# An antibody Fv against 60S ribosomal protein L27

The starting design is an antibody Fv that sits against a helix and the preceding loop of 60S ribosomal protein L27 from Nematocida. Every structure and every effect on binding described here is computed, not measured.

Target: MLFDKETVVILSKGKYAGCKGVIVEEIKKGDKFEYVTIVGLAKAPVPVTENMTDRQKKRRESVKCFVKKMNIRHLMSTKYKMENVFDKMQIVDTTDMSEKVCLVKEAEKLFKAAYANNPAHWVFKKQVV

Starting design: VH: QVQLQESGPGLVKPSQTLSLTCTVSAYSISRLRQENWIRQHPGKGLEWIGYINYNGRTYYNPSLKSRVTISRDTSKNQFSLKLSSVTAADTAVYYCARLHILRDADSWGQGTTLTVSS VL: DIQMTQSPSSLSASVGDRVTITCRASQNILFYLAWYQQKPGKVPKPLIYSATDLQSGVPSRFSGSGSGTDFTLTISSLQPEDVATYFCHQYYGNPQTFGAGTKLELK

Binder residues are marked HC (heavy chain) or LC (light chain), and unmarked residues belong to the target. Numbering is sequential along each chain. Each mutant is compared with its parent, the best design so far.

From CDR-H3, HC Ile101 rests on Glu106 and HC Leu102 on Cys102, while HC Arg103 lies near the similarly charged Lys105. LC Phe31 covers Lys109 and Leu110, and LC Tyr32 touches Leu110 and hydrogen-bonds to Glu106. Lys109 also packs against LC Ser50 and forms a salt bridge with LC Asp53. In the target loop, Lys88 meets LC Tyr92 through packing and a backbone hydrogen bond.

## CDR-H1, CDR-L1 and their neighbours

HC R31K with HC R33Y is predicted to be strongly deleterious. In the parent, HC Arg31 has no stable partner and HC Arg33 only grazes Gln90 and Val92. The mutant cannot be placed reliably on the target. It trades a flexible cation for an aromatic ring, but such sparse contacts do not explain so large a loss.

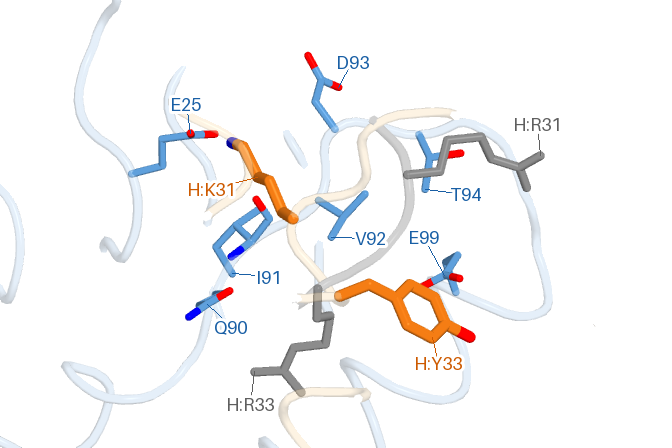
HC R31K and HC R33Y are laid onto the parent's pose near Gln90, Val92 and Glu99, with old side chains gray, new ones orange and target residues blue. Here and below, any dashes link polar atoms that lie close in one sampled model; the discussion ignores those that don't recur across predictions.

The mutant carrying LC F31N and LC Y32W is far inferior by the score. Asparagine offers little of the nonpolar surface that LC Phe31 lays over Lys109 and Leu110, and tryptophan is bulkier than LC Tyr32 and has no hydroxyl for Glu106. No dependable pose emerges, and either mutation could be responsible.

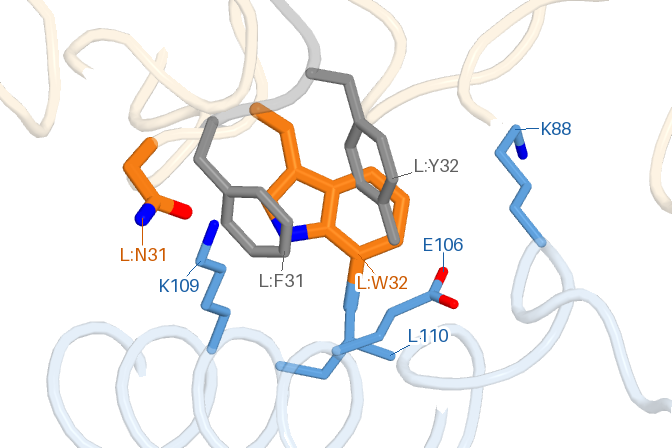
LC F31N and LC Y32W are shown with Lys88, Glu106, Lys109 and Leu110.

Combining HC Q34Y with LC Y32R is predicted to be highly deleterious. HC Gln34 only brushes Gln90, whereas LC Tyr32 engages both Glu106 and Leu110. Arginine could in principle pair with Glu106, but it gives up the ring and brings positive charge near target lysines. The mutant's placement is uncertain, so this explanation is tentative.

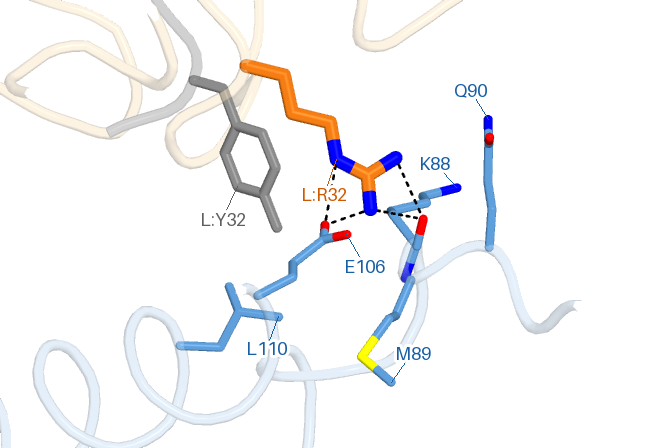
LC Y32R is shown with Lys88, Gln90, Glu106 and Leu110.

HC Y54I, LC Y32K and LC D53Y together are much inferior by the score. They remove a ring that skims Gln90 and Ile91, the tyrosine bonded to Glu106, and the carboxylate paired with Lys109. Losing the light chain's polar anchors is a plausible reason that no convincing complex forms, though the effects cannot be separated.

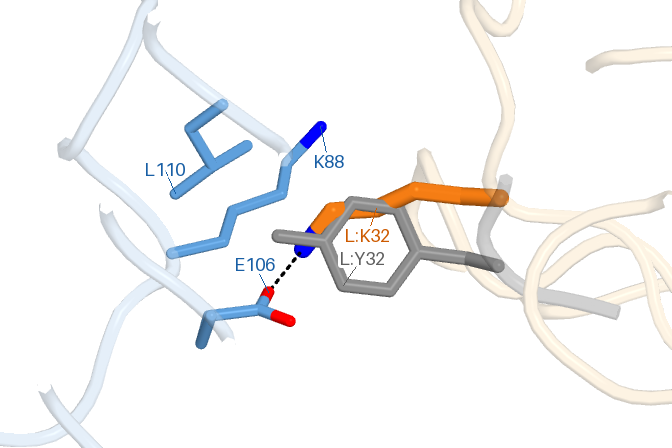
LC Y32K appears beside Lys88, Glu106 and Leu110.

## CDR-H3 and CDR-L2 along the helix

HC L102M with LC D53E is predicted to be beneficial, and this mutant becomes the parent. Where HC Leu102 lies against Cys102, the longer, flexible methionine lies against Glu106. LC Glu53 keeps the salt bridge to Lys109 with an extra methylene of reach. HC Ile101 loses its packing on Glu106, while HC Arg103 gains a salt bridge to Glu99. That better charge pairing may contribute, but neither mutation can be credited alone.

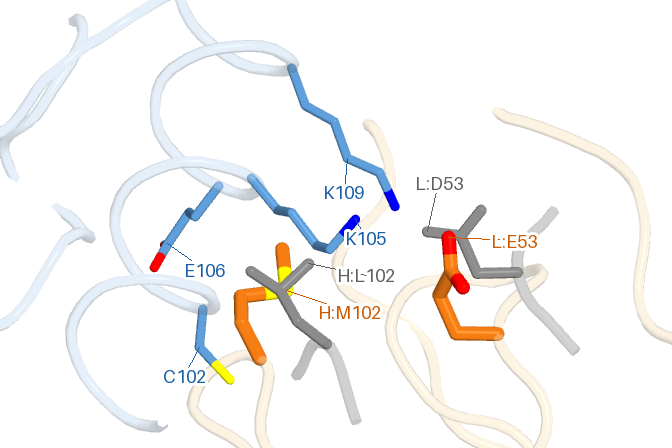
HC L102M and LC D53E are shown with Cys102, Lys105, Glu106 and Lys109.

## Polar contacts on the target loop and helix

By the score, the pairing of HC R31K and LC N94D is inferior. In this parent HC Arg31 forms a salt bridge with Asp96, which lysine exchanges for a glancing contact with Glu99. LC position 94 has no lasting contact as either residue, so the lost bridge is the likelier cause.

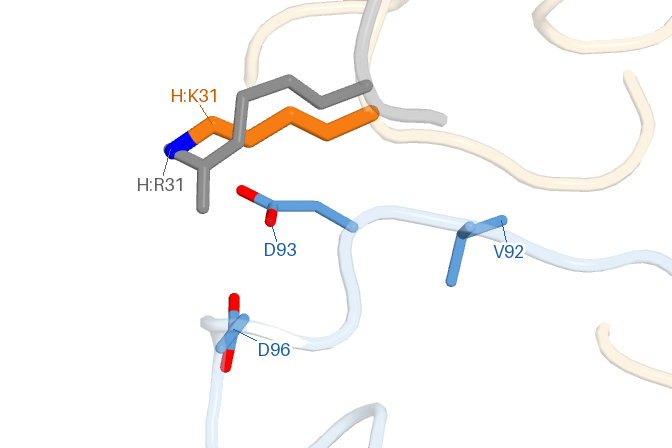
HC R31K is shown near Val92, Asp93 and Asp96.

A mutant with HC Y51K, LC Y32H and the reversion LC E53D is predicted to be severely deleterious. The parent's HC Tyr51 hydrogen-bonds to Gln90, and its LC Tyr32 to Glu106. Histidine is shorter and may not span that gap, although there is no trustworthy pose to check. Aspartate at LC position 53 pairs with Lys109 in the starting design, so suspicion falls mainly on the tyrosine replacements.

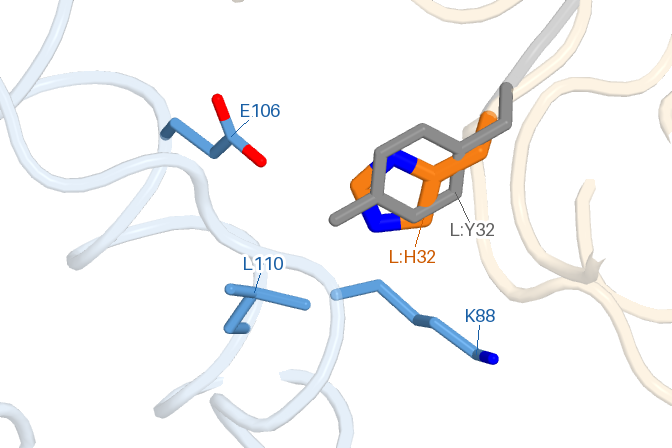
LC Y32H is drawn with Lys88, Glu106 and Leu110.

HC Y51F, HC Y54S and LC Y32F give a mutant far inferior by the score. The phenylalanines keep their rings but lack hydroxyls for Gln90 and Glu106. Serine replaces HC Tyr54, which in this parent packs against Ile91 and Val92 and bonds to the Ile91 backbone. The binding mode becomes uncertain, which suggests that these polar contacts matter, though lost packing could also account for it.

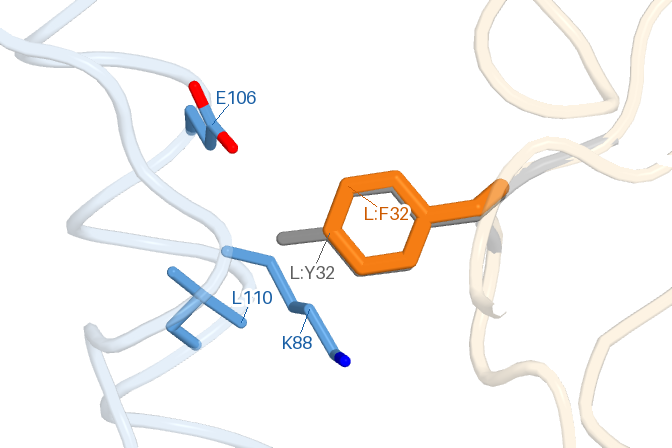
LC Y32F is laid onto the parent's pose beside Lys88, Glu106 and Leu110.

The combination of HC R31Y, HC R103K and LC S50K is predicted to be strongly deleterious. Tyrosine cannot replace the salt bridge from HC Arg31 to Asp96. Lysine keeps the charge of HC Arg103 but may not reproduce its fit on Glu99 and Cys102, and LC Lys50 would put a cation beside Lys109. Poorer electrostatics is a reasonable inference, with no reliable structure to confirm it.

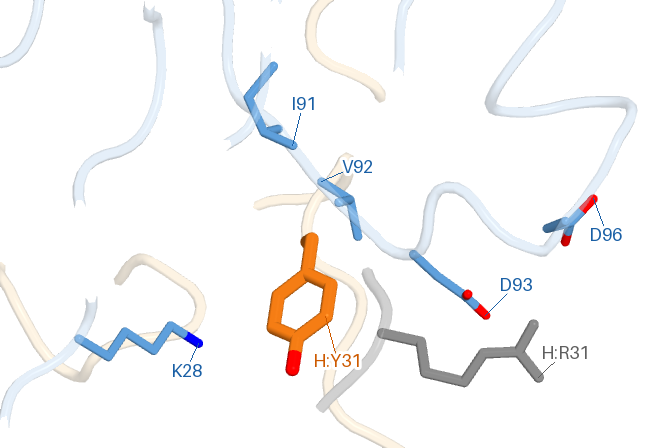
HC R31Y is laid onto the parent's pose near Val92, Asp93 and Asp96.

## CDR-H1 and CDR-H3 between loop and helix

HC I29T, HC R31K and LC N94D together are superior by the score, and all are carried forward. The pose shifts. HC Lys31 gives up the arginine's bridge to Asp96, packs against Val92, bonds to the Asp93 backbone and uses its own backbone to bond to Glu99. HC Ser30 also gains a hydrogen bond to Glu99, and HC Leu32 settles on Cys102 and Leu103. In exchange, HC Arg33 loses a salt bridge to Glu99 and HC Tyr54 releases Ile91. LC Asp94 still has no steady partner.

Without HC I29T, the other two mutations are inferior on the same parent, so threonine makes the difference in this background. It only grazes Glu99, where isoleucine has no stable contact, so the smaller, more polar residue probably acts by letting CDR-H1 reseat.

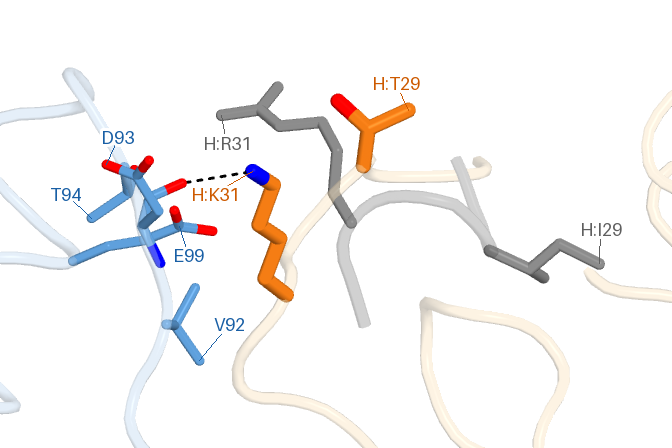
HC I29T and HC R31K are shown with Val92, Asp93, Thr94 and Glu99, the old binder laid onto the new pose.

HC I101K with LC Y91Q is predicted to be strongly beneficial, making this the new parent. HC Ile101 only skims Gln90, Leu103 and Glu106, while lysine packs against Gln90. A long chain with a charged tip may suit these partly polar surroundings better than a branched hydrocarbon. LC Gln91 loses the tyrosine's backbone hydrogen bond to Lys88 and makes no steady contact.

Elsewhere, HC Leu32 trades Leu103 for Gln90, HC Met102 trades Lys109 for Lys105, and HC Arg103 gains a hydrogen bond to Ser98. LC Glu53 loses its bridge to Lys109. The gain may come from this broad rearrangement and cannot be assigned to one mutation.

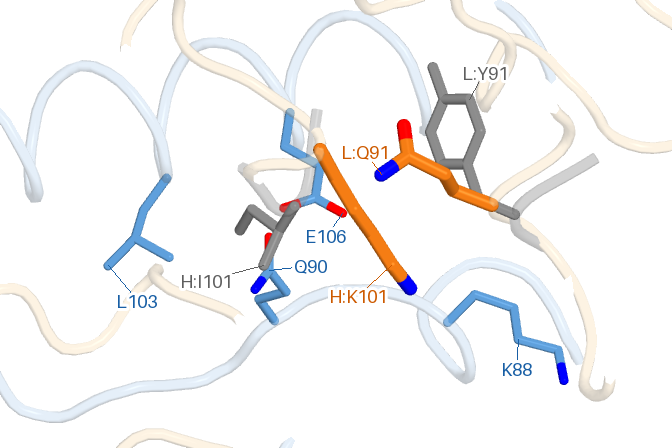
HC I101K and LC Y91Q are shown with Lys88, Gln90, Leu103 and Glu106.

With HC L32S, HC R103L and LC Y49S, the design is inferior by the score. Serine loses the packing of HC Leu32 across Gln90, Val92, Glu99 and Cys102. HC Leu103 touches Cys102 and Lys105 but cannot keep the bond to Ser98, and framework residue LC Ser49 loses a faint contact with Lys105. New contacts, including HC His100 on Cys102, evidently do not compensate. The missing leucine between loop and helix is a likely contributor.

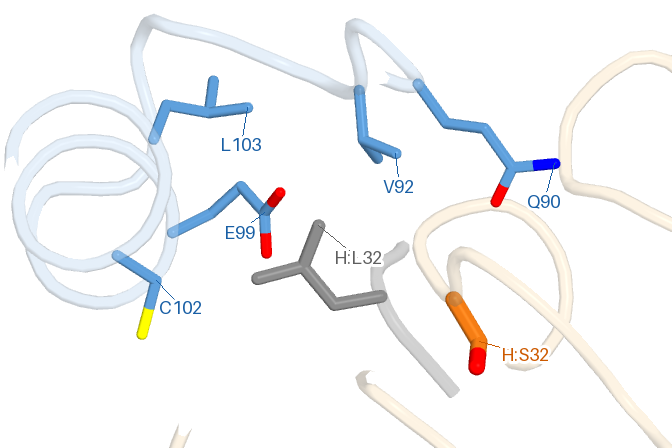
HC L32S is shown among Gln90, Val92, Glu99, Cys102 and Leu103.

## Gln90 and the rim of the interface

HC Q34L, HC Y59N and LC T52E are together predicted to be neutral, and the parent stays. HC position 34 brushes Gln90 as either residue, HC position 59 has no stable contact, and LC Glu52 loses the threonine's slight touch on Lys109 without forming a salt bridge. HC Lys101 gains a bond to the Lys88 backbone as HC Met102 leaves Lys105, changes that may offset each other.

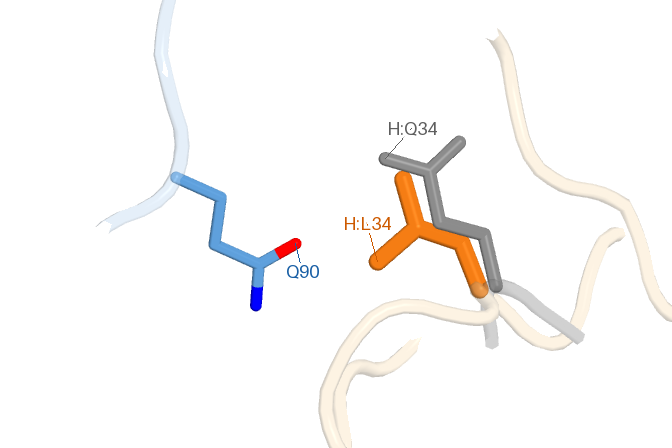
HC Q34L is shown beside Gln90.

The mutant bearing HC Q34L, HC R57K and HC L99I is about level with the parent by the score and is not kept. HC Leu34 again grazes Gln90, and the two conservative swaps involve no steady contact. HC Lys101 loses its packing on Gln90 at little apparent cost, so that contact alone seems dispensable.

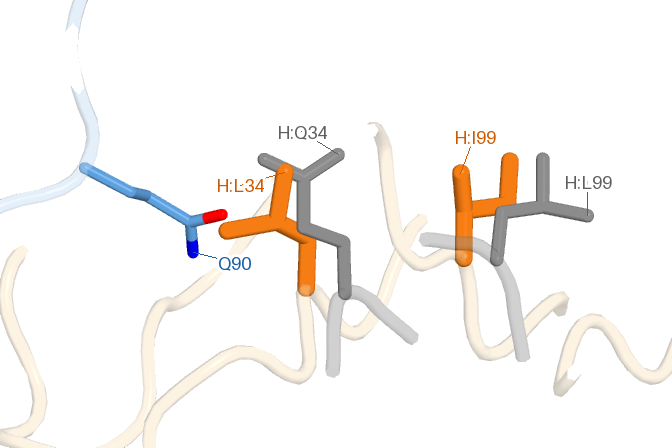
HC Q34L and HC L99I are drawn with Gln90.

For HC Y59N, LC T52E and LC Q96W, the predicted effect is neutral, leaving the parent in place. None of the new side chains engages the target, even the large tryptophan, which probably explains the indifference. The packing of HC Lys101 on Gln90 again disappears.

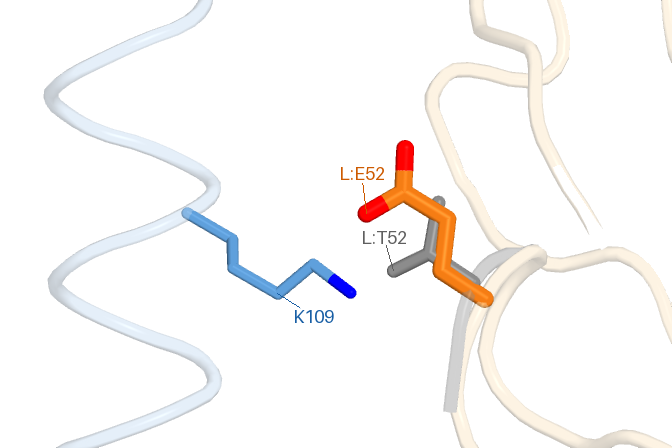
LC T52E is shown near Lys109.

HC Q34L with HC D106S is predicted to be highly deleterious. HC Leu34 now packs against Gln90 in a shifted pose. HC Ser30 loses its bond to Glu99, and HC Lys31 its hold on Val92 and Asp93. New contacts from HC Tyr54 to Asp93, HC His100 to Glu99 and HC Lys101 to Lys88 do not make up for this. Since HC Q34L is tolerated in other mutants, HC D106S is the main suspect. Neither aspartate nor serine there has a steady target contact, so the aspartate may support the shape of CDR-H3.

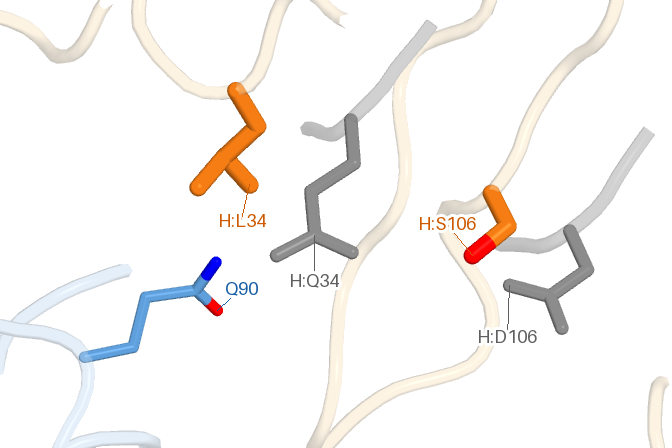
HC Q34L and HC D106S are shown with Gln90.

Pairing HC Q34L with HC Y59N is predicted to be neutral, and neither is adopted. HC Leu34 loses the glutamine's faint contact with Gln90, and HC position 59 remains without a partner. The outcome matches that of the same pair plus LC T52E, so that added charge appears to contribute little.

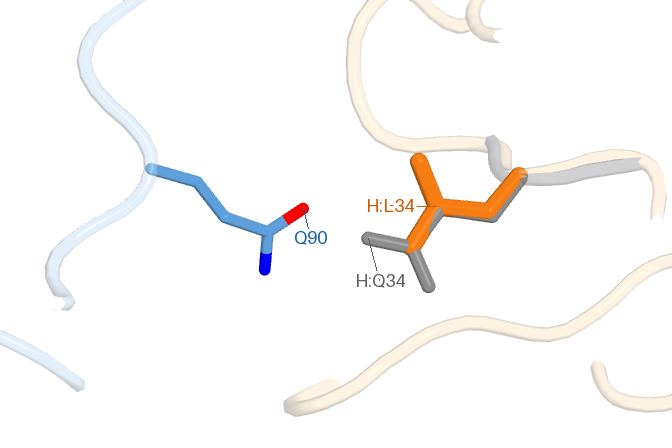
HC Q34L appears next to Gln90.

## The whole interface

The best design, far superior to the start by the score and with a confidently predicted interface, carries HC I29T, HC R31K, HC I101K, HC L102M, LC D53E, LC Y91Q and LC N94D.

Final design: VH: QVQLQESGPGLVKPSQTLSLTCTVSAYSTSKLRQENWIRQHPGKGLEWIGYINYNGRTYYNPSLKSRVTISRDTSKNQFSLKLSSVTAADTAVYYCARLHKMRDADSWGQGTTLTVSS VL: DIQMTQSPSSLSASVGDRVTITCRASQNILFYLAWYQQKPGKVPKPLIYSATELQSGVPSRFSGSGSGTDFTLTISSLQPEDVATYFCHQQYGDPQTFGAGTKLELK

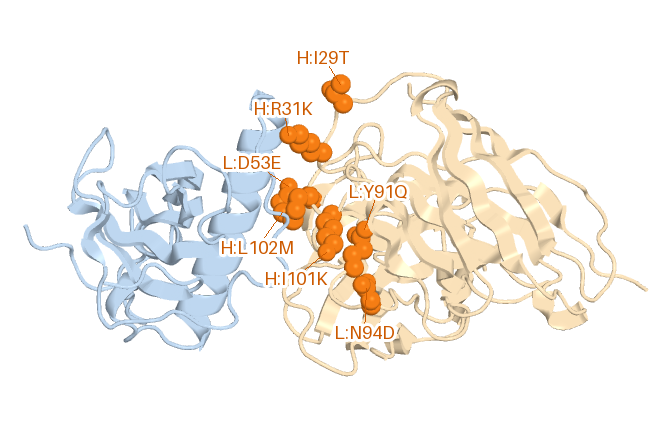
The final complex shows the target in pale blue and the binder in pale orange, with side chains that differ from the start as orange spheres.

The predictions favor a binder that holds the target's loop and helix together. In CDR-H1, that means HC Ser30 bonding to Glu99, HC Lys31 along Val92 and Asp93, and hydrophobic HC Leu32 reaching from Gln90 to Cys102. Lysine at HC position 31 is favored only alongside HC Thr29. In CDR-H3, long flexible side chains fit: HC Lys101 near Gln90, HC Met102 over Lys105 and Glu106, and HC Arg103 at Ser98 and Cys102.

On the light chain, they favor aromatic cover from LC Phe31 over Glu106, Lys109 and Leu110, and a ring with a hydroxyl at LC Tyr32 for Glu106. Small, polar LC Ser50 bonds to Lys109, and acidic LC Glu53 now pairs with Lys105. LC Tyr92 on Lys88 and HC Tyr54 on Val92 add aromatic packing along the loop.

The predictions argue against replacing LC Tyr32, since every such mutant loses a reliable pose, although each also carries other mutations. With the same caveat, they disfavor shrinking HC Leu32, replacing HC Arg103 or HC Asp106, and placing a cation beside Lys109. The rim mutations tried at HC positions 57, 59 and 99 and LC positions 52 and 96 are tolerated but bring no predicted gain in binding.